Designing a minibinder against an IscA/HesB family protein from Desulfatitalea

This IscA/HesB family protein from Desulfatitalea presents a chemically mixed site. Greasy side chains from its strands and a neighbouring helix lie among flexible, glycine-containing loops and scattered charges of both signs. A binder has to cover the nonpolar surface without stranding polar groups where neither water nor a partner can reach them.

The target sequence: MLNVTDAAQERIARFFDDNEIKPIRVFMASRCGGSQMALALDSIHPDDATFEFAGIQYVVDKVFLELAQPIEIDFAGEGFKVTTALPSNGGCGGCGSSESCCS

The starting binder, 91 residues long: SNLSIMFLDPDEFGEEFEETVERIAEEGESPEEIVAKLREFTAEELKKYGLDLSVEVNRDYDEKYDSTYIIIWLIDKNGDYYVAAVLAFNN

In silico complex, binder last:
Amino acid sequence: MLNVTDAAQERIARFFDDNEIKPIRVFMASRCGGSQMALALDSIHPDDATFEFAGIQYVVDKVFLELAQPIEIDFAGEGFKVTTALPSNGGCGGCGSSESCCS
Amino acid sequence: SNLSIMFLDPDEFGEEFEETVERIAEEGESPEEIVAKLREFTAEELKKYGLDLSVEVNRDYDEKYDSTYIIIWLIDKNGDYYVAAVLAFNN
Repeated sequence: MLNVTDAAQERIARFFDDNEIKPIRVFMASRCGGSQMALALDSIHPDDATFEFAGIQYVVDKVFLELAQPIEIDFAGEGFKVTTALPSNGGCGGCGSSESCCS
Repeated sequence: SNLSIMFLDPDEFGEEFEETVERIAEEGESPEEIVAKLREFTAEELKKYGLDLSVEVNRDYDEKYDSTYIIIWLIDKNGDYYVAAVLAFNN
């Protein structure tokens, strides 16, 4: 299950006023201290689940969606906050020489 | 191999932020250079508008689709992450 709040839909629509409309991929990105949900422009792939809000398509890997749902995309405060049922904070376990794990 | 940028930045940043991010991404000679310049510029923008946020910029690679992402994060005092922009370097 993916939800996009009215505030998020309005902000995204404003972005597409000046840009070519493309699907939005919802994914888990790596960061120092763990993983965090993010959004990117992408195309639809065979392994995706697709959702549509206000004429904008959102794509999520089907396997990931089953683990991460419910996912919520909100625009509040100082930007976009994407939440998931999965833990977003993990230690830097196994990050020996990797600078992308801890900076 | 196309560059796509999704701008999700705070309303305070304005069009100048987006234009500069595009320029940095287009003119950068390496992902490392782009990351460093984006981090410095975004930190300057945060100070300019008096926003109590910090910045993190990182690369992430999706091997399945051969896509590289450069992500600009804004972090508040509680440690919550907000996405300001995502640069996607696709097929």

All structures and effects here come from comparing computed models, and none is measured. Each trial makes several replacements in the incumbent, the best design so far, so an outcome belongs to the whole set.

1. Once I5A+D11E+Y81F is introduced, the predicted interaction between binder and target weakens. The binder's Ala5 is as peripheral as the isoleucine was, and its Phe81 still rests against target Arg31 and Gln36. The cost more likely lies at the target helix: binder Glu11 loses the salt bridge to Arg14, and binder Asp9 its backbone hydrogen bond to Arg11. A new hydrogen bond from binder Tyr69 to target Asp42 does not compensate.

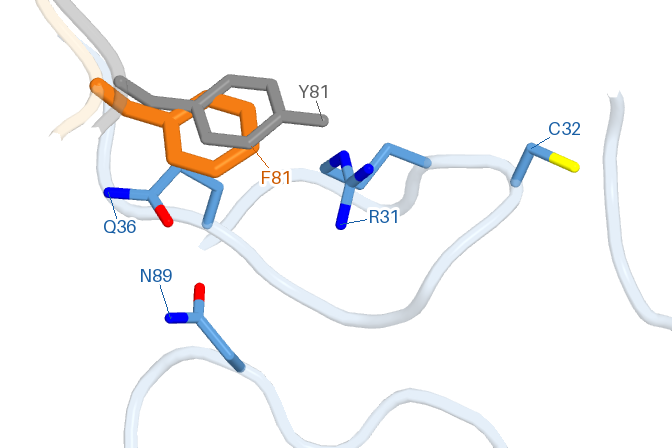
Y81F near target Arg31 and Gln36, with the old side chain gray, the new one orange and target residues blue. In every panel, a dashed line is a polar contact in that particular model; some don't hold up in repeat predictions, and the text doesn't count them.

2. With K64S+V83L, the predicted affinity stays about where it was, and the incumbent stands. Serine gives up the salt bridges from binder Lys64 to target Asp47 and Asp61. Binder Leu83 extends its packing from target Ala38 to Leu39 but loses the backbone hydrogen bond with Phe80. Either gains and losses cancel, or those salt bridges are worth little, as is common near solvent.

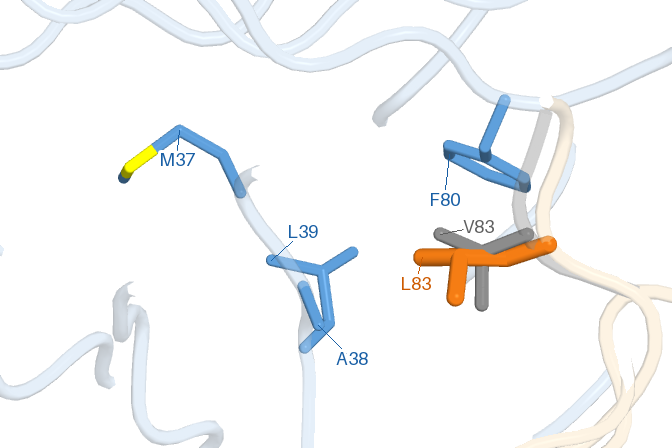
V83L among target Met37, Ala38, Leu39 and Phe80.

3. Engineered into the incumbent, L8K+D11E loosens modelled binding. The binder's Leu8 lies against target Leu39 and Phe80, whereas lysine leaves that greasy patch for Glu78 and the Gly77 backbone. Both of the binder's salt bridges to target Arg11 and Arg14 also disappear. Trading nonpolar burial for a surface hydrogen bond is probably a poor exchange.

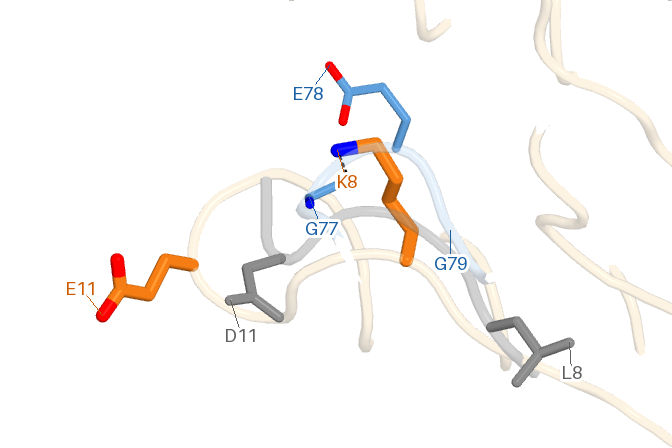
L8K and D11E near target Gly77, Glu78 and Gly79, with the old binder laid onto the new pose.

4. Once L74F+D80E is introduced, the computed interaction strengthens, and this design becomes the incumbent. Binder Phe74 only grazes target Glu78, as leucine did, and binder Glu80 keeps the salt bridge to target Lys81. The binder's Tyr82 adds target Ala76 to its packing against the stretch from Glu78 to Lys81. That may reflect better seating, but the contacts explain little of the gain.

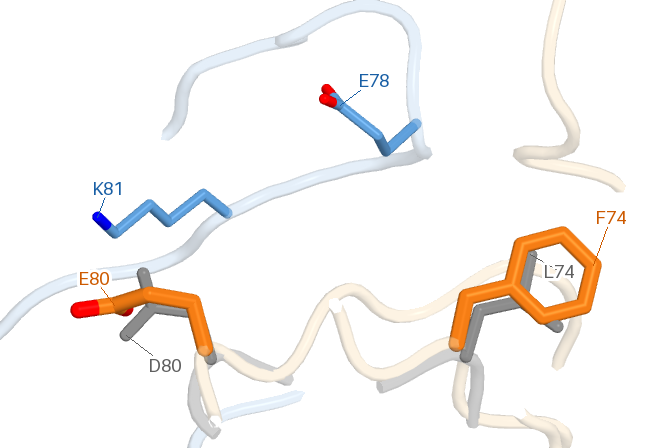
D80E and L74F with target Glu78 and Lys81.

5. With L8F+D9Q+D11E+F74L, the predicted affinity falls. Binder Phe8 still covers target Leu39 and Phe80, and Glu11 here retains the bridge to target Arg14. Binder Gln9, however, loses both the salt bridge and the backbone hydrogen bond to target Arg11, and binder Phe7 slips off target Phe15. The bulkier ring may displace this loop, although the reversal at binder position 74 could also contribute.

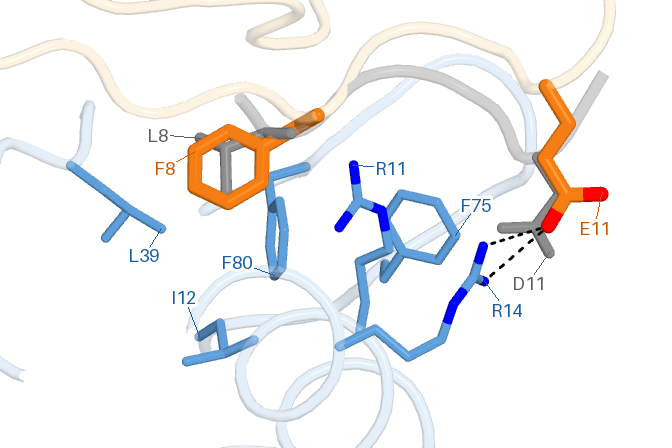
L8F and D11E near target Arg11, Arg14, Leu39 and Phe80.

6. In the incumbent, F7L+L8V+L53K loosens predicted binding. Binder Leu7 keeps its backbone hydrogen bond to target Arg11 but no longer packs on Phe15. The shorter binder Val8 leaves target Leu39 for Phe75 and Gly79, while still touching Phe80. Binder Lys53 finds no salt bridge with target Glu78 and loses the packing that leucine supplied. Smaller side chains at 7 and 8 seem to fit the nonpolar surface less well.

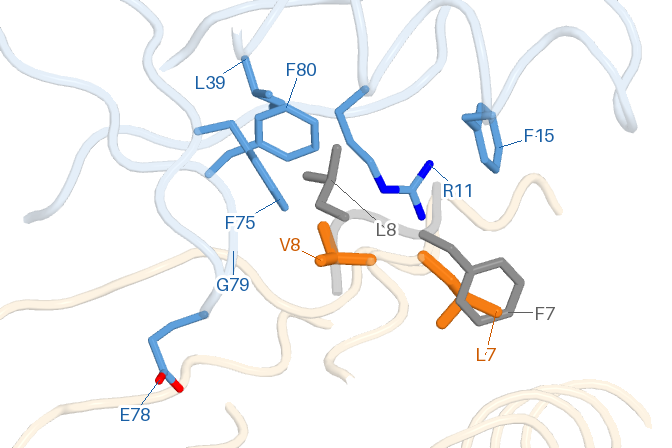
L8V and F7L near target Phe15, Leu39, Phe75 and Phe80.

7. Once K64Y+Y69F+Y81E+Y82S is introduced, the predicted interaction weakens sharply, and no reliable arrangement of the complex emerges. In the incumbent, binder Tyr69 covers target Phe27 and Ala40, Tyr81 meets target Arg31 and Gln36, and Tyr82 lies along the target's Glu78 loop. Shrinking that last ring to serine is a plausible cause, but there are no trustworthy new contacts to confirm it.

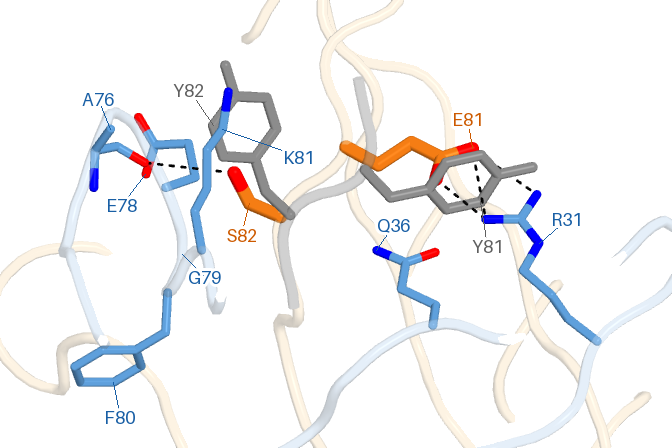
Y82S and Y81E with target Arg31, Gln36, Glu78, Phe80 and Lys81.

8. With P10Y+Y81E+Y82V, the computed affinity falls steeply. Binder Glu81 does form a salt bridge with target Arg31, but Val82 has no lasting contact with the loop that tyrosine covered. Binder Tyr10 packs on target Arg11 in place of proline's partners, Gly77 and Glu78, and the salt bridges to the target helix vanish. A new ion pair appears unable to repay so much lost contact.

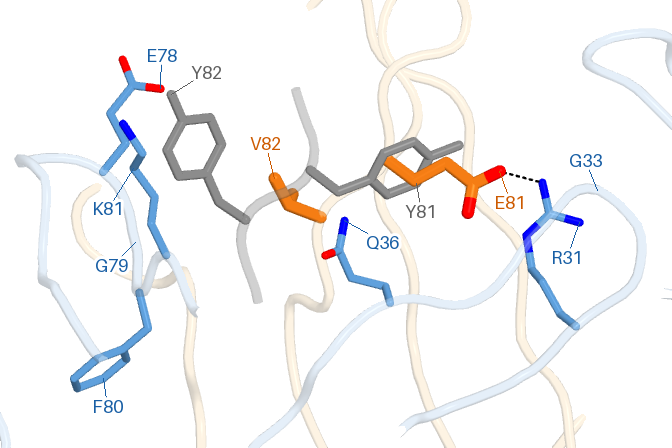
Y82V and Y81E with target Arg31, Gln36, Glu78, Gly79 and Phe80.

9. Built into the incumbent, M6Y+D9E+L53W+Y81Q greatly loosens modelled binding and leaves the docking uncertain. The binder's Met6 ordinarily sits among target Phe15, Ile24, Leu39, Ala40 and Leu41, where a tyrosine hydroxyl might be buried without a partner. The changes at binder positions 9, 53 and 81, which face target Arg11, Glu78 and Arg31 respectively, could share the blame.

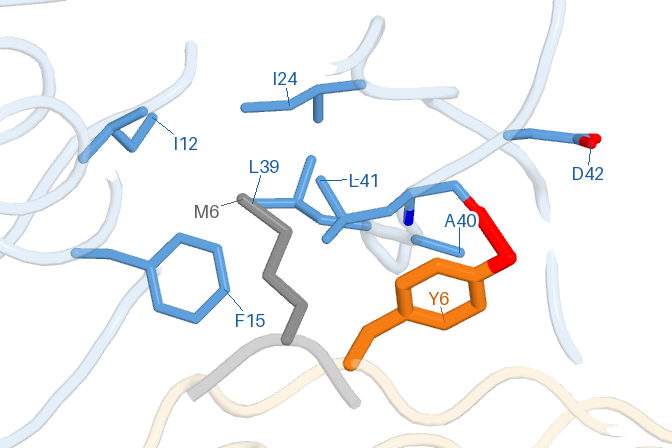
M6Y among target Phe15, Ile24, Leu39, Ala40 and Leu41.

10. Once M6F+N58E+D60T is introduced, the predicted interaction persists essentially unaltered, so the incumbent stays. Binder Phe6 reaches the same target residues as methionine, which suggests that the pocket has room for a nonpolar ring. Binder Glu58 and Thr60 give up hydrogen bonds to the target's Ser30 backbone, perhaps offset by binder Trp73 bonding to the target's Met37 backbone and binder Ile71 packing on target Ala38.

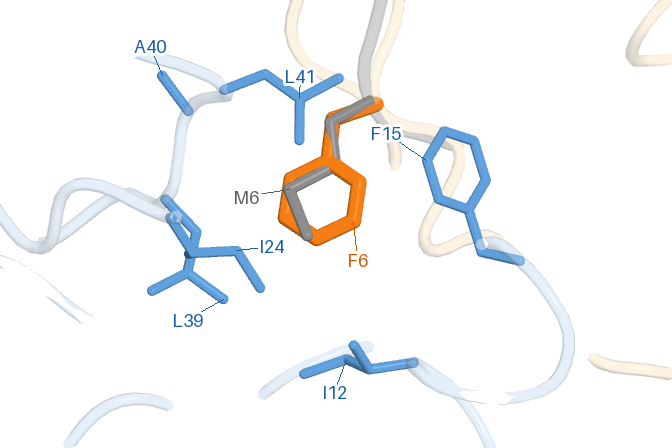
M6F among target Phe15, Ile24, Leu39, Ala40 and Leu41.

11. With I5V+K64Y+I71Q+Y82L, the predicted affinity drops steeply, and the binder cannot be placed with confidence. Glutamine puts a polar amide where binder Ile71 touches target Phe27. Leucine keeps binder position 82 hydrophobic but lacks the broad, flat face that tyrosine offers the target's Glu78 loop. Either could matter, and the loss of Tyr82 is shared with trials 7 and 8.

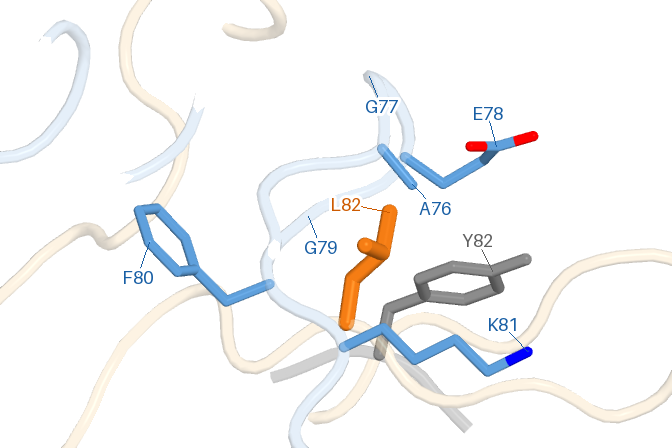
Y82L near target Ala76 to Lys81, with the variant laid onto the earlier design's pose.

12. Engineered into the incumbent, L53G+E56I+Y69F loosens computed binding. Binder Phe69 preserves the packing on target Phe27 and Ala40, while Ile56 gives up only a glancing contact with target Arg31 and Cys32. Glycine at binder position 53 removes the packing on target Glu78, and binder Tyr82 lets go of target Ala76. Reduced support for that target loop is a reasonable reading.

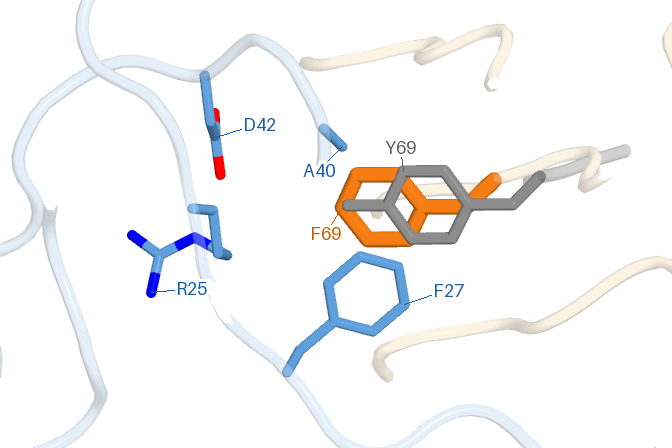
Y69F near target Arg25, Phe27, Ala40 and Asp42.

13. Once D9A+S67E+I71V is introduced, the predicted interaction strengthens, giving a new incumbent. Binder Ala9 sheds the salt bridge to target Arg11 but keeps the backbone hydrogen bond, so the charge appears dispensable. Binder Glu67 hydrogen-bonds to target His45, where serine had no steady partner, despite approaching the like charge of Asp42. Binder Val71 draws back from target Phe27. New hydrogen bonds from binder Asp60 and Tyr69 to target Ser30 and Asp42, respectively, may add to the gain.

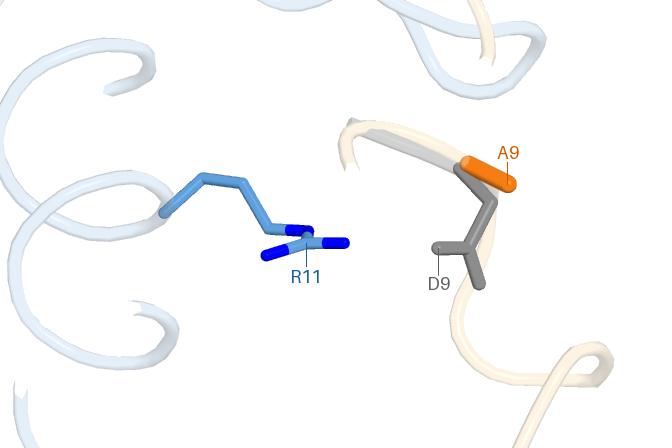
D9A beside target Arg11.

14. With L8A+P10G+D60W+D76P, the modelled affinity falls sharply, and no dependable complex forms. Alanine strips away most of the binder side chain covering target Leu39 and Phe80, and glycine removes a proline that packs on target Glu78. Tryptophan cannot be expected to reproduce the close hydrogen bonding of binder Asp60 to target Ser30. Proline at binder position 76 removes a charge near target Glu78 but may distort its own strand.

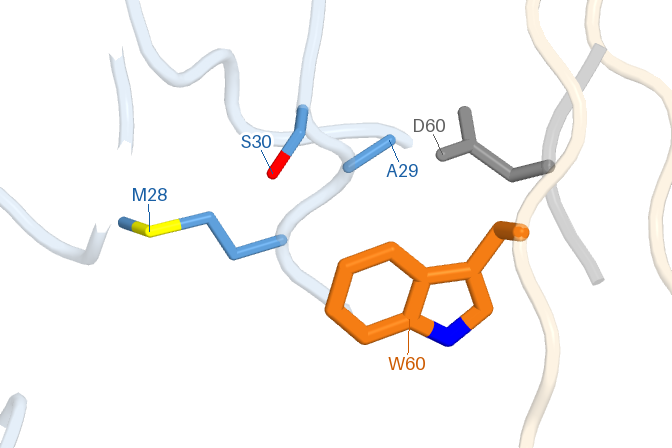
D60W beside target Met28, Ala29 and Ser30.

15. In the incumbent, F7V+D11Q loosens predicted binding. Binder Val7 retains the backbone hydrogen bond to target Arg11 but, like leucine earlier, fails to pack on Phe15. Binder Gln11 loses the salt bridge to target Arg14, and binder Met6 comes off target Leu39. The repeated pattern at position 7 suggests that the aromatic contact is useful.

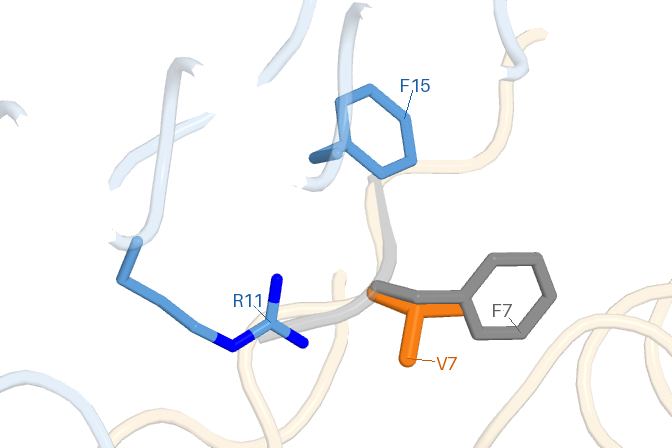
F7V beside target Arg11 and Phe15.

16. Once L8M+D11E+E44R+V86A is introduced, the computed interaction strengthens, and the incumbent changes. Flexible, nonpolar binder Met8 keeps the contacts with target Leu39 and Phe80, while Ala86 retains only target Ala40. The surroundings repack: binder Met6 exchanges target Leu39 and Ala40 for Ile12, and binder Val71 and Trp73 settle on target Ala38, which may account for the gain. Neither binder Arg44 nor Glu11 contacts the target steadily, so the bridge to target Arg14 appears optional.

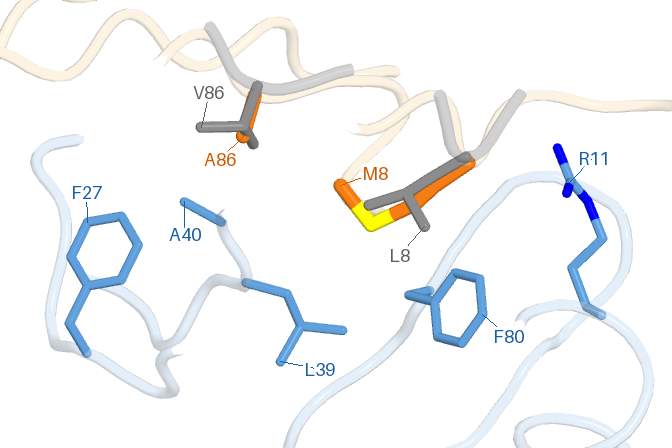
L8M and V86A near target Phe27, Leu39, Ala40 and Phe80.

17. With W73Q+Y81E+Y82K+A86R, the predicted affinity drops steeply, and the binder's placement becomes unreliable. The binder loses Trp73 against target Gln36 and Ala38, Tyr81 against target Arg31, and Tyr82 against the target's Glu78 loop. Arginine also brings bulk and charge to a spot facing target Ala40. Polar and charged side chains seem poor substitutes for this aromatic surface.

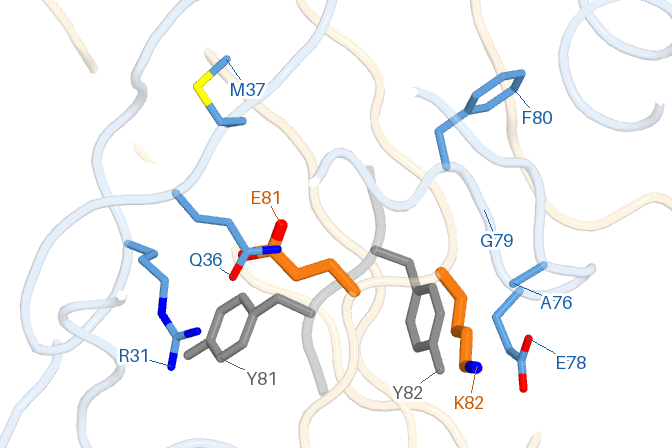
Y82K and Y81E near target Arg31, Gln36, Glu78 and Phe80, with the variant laid onto the earlier design's pose.

The best design comes from trial 16 and carries L8M+D9A+D11E+E44R+S67E+I71V+L74F+D80E+V86A. It is predicted to bind far better than the starting design, with a confidently modelled interface.

Its sequence: SNLSIMFMAPEEFGEEFEETVERIAEEGESPEEIVAKLREFTARELKKYGLDLSVEVNRDYDEKYDETYIVIWFIDKNGEYYVAAALAFNN

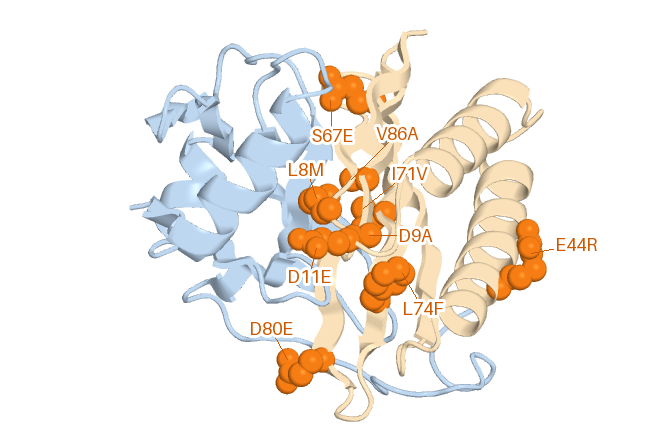
The whole final complex, with the target pale blue, the binder pale orange and side chains that differ from the start as orange spheres.

For this target, the predictions favor well-fitted nonpolar packing. Binder position 6 suits methionine, or apparently phenylalanine, in the pocket around target Phe15, Ile24 and Leu41. Position 7 does best with phenylalanine against target Phe15, and position 8 with methionine or leucine against target Leu39 and Phe80. Binder Tyr82 looks especially important along the target's Glu78 loop, which binder Pro10 and Leu53 also touch. Every design lacking that tyrosine fares far worse, though it is never replaced alone. Binder Tyr69, Trp73 and Tyr81 extend the aromatic cover, while small side chains suffice at 71 and 86.

Among polar contacts, the best model keeps backbone hydrogen bonds from binder positions 7 and 9 to target Arg11, and pairs binder Asp60, Glu67 and Tyr69 with target Ser30, His45 and Asp42, respectively. Salt bridges to the target helix appear expendable. The predictions argue against shrinking the main packing residues, putting polar groups into the greasy pocket, or giving up an aromatic ring in exchange for a charge.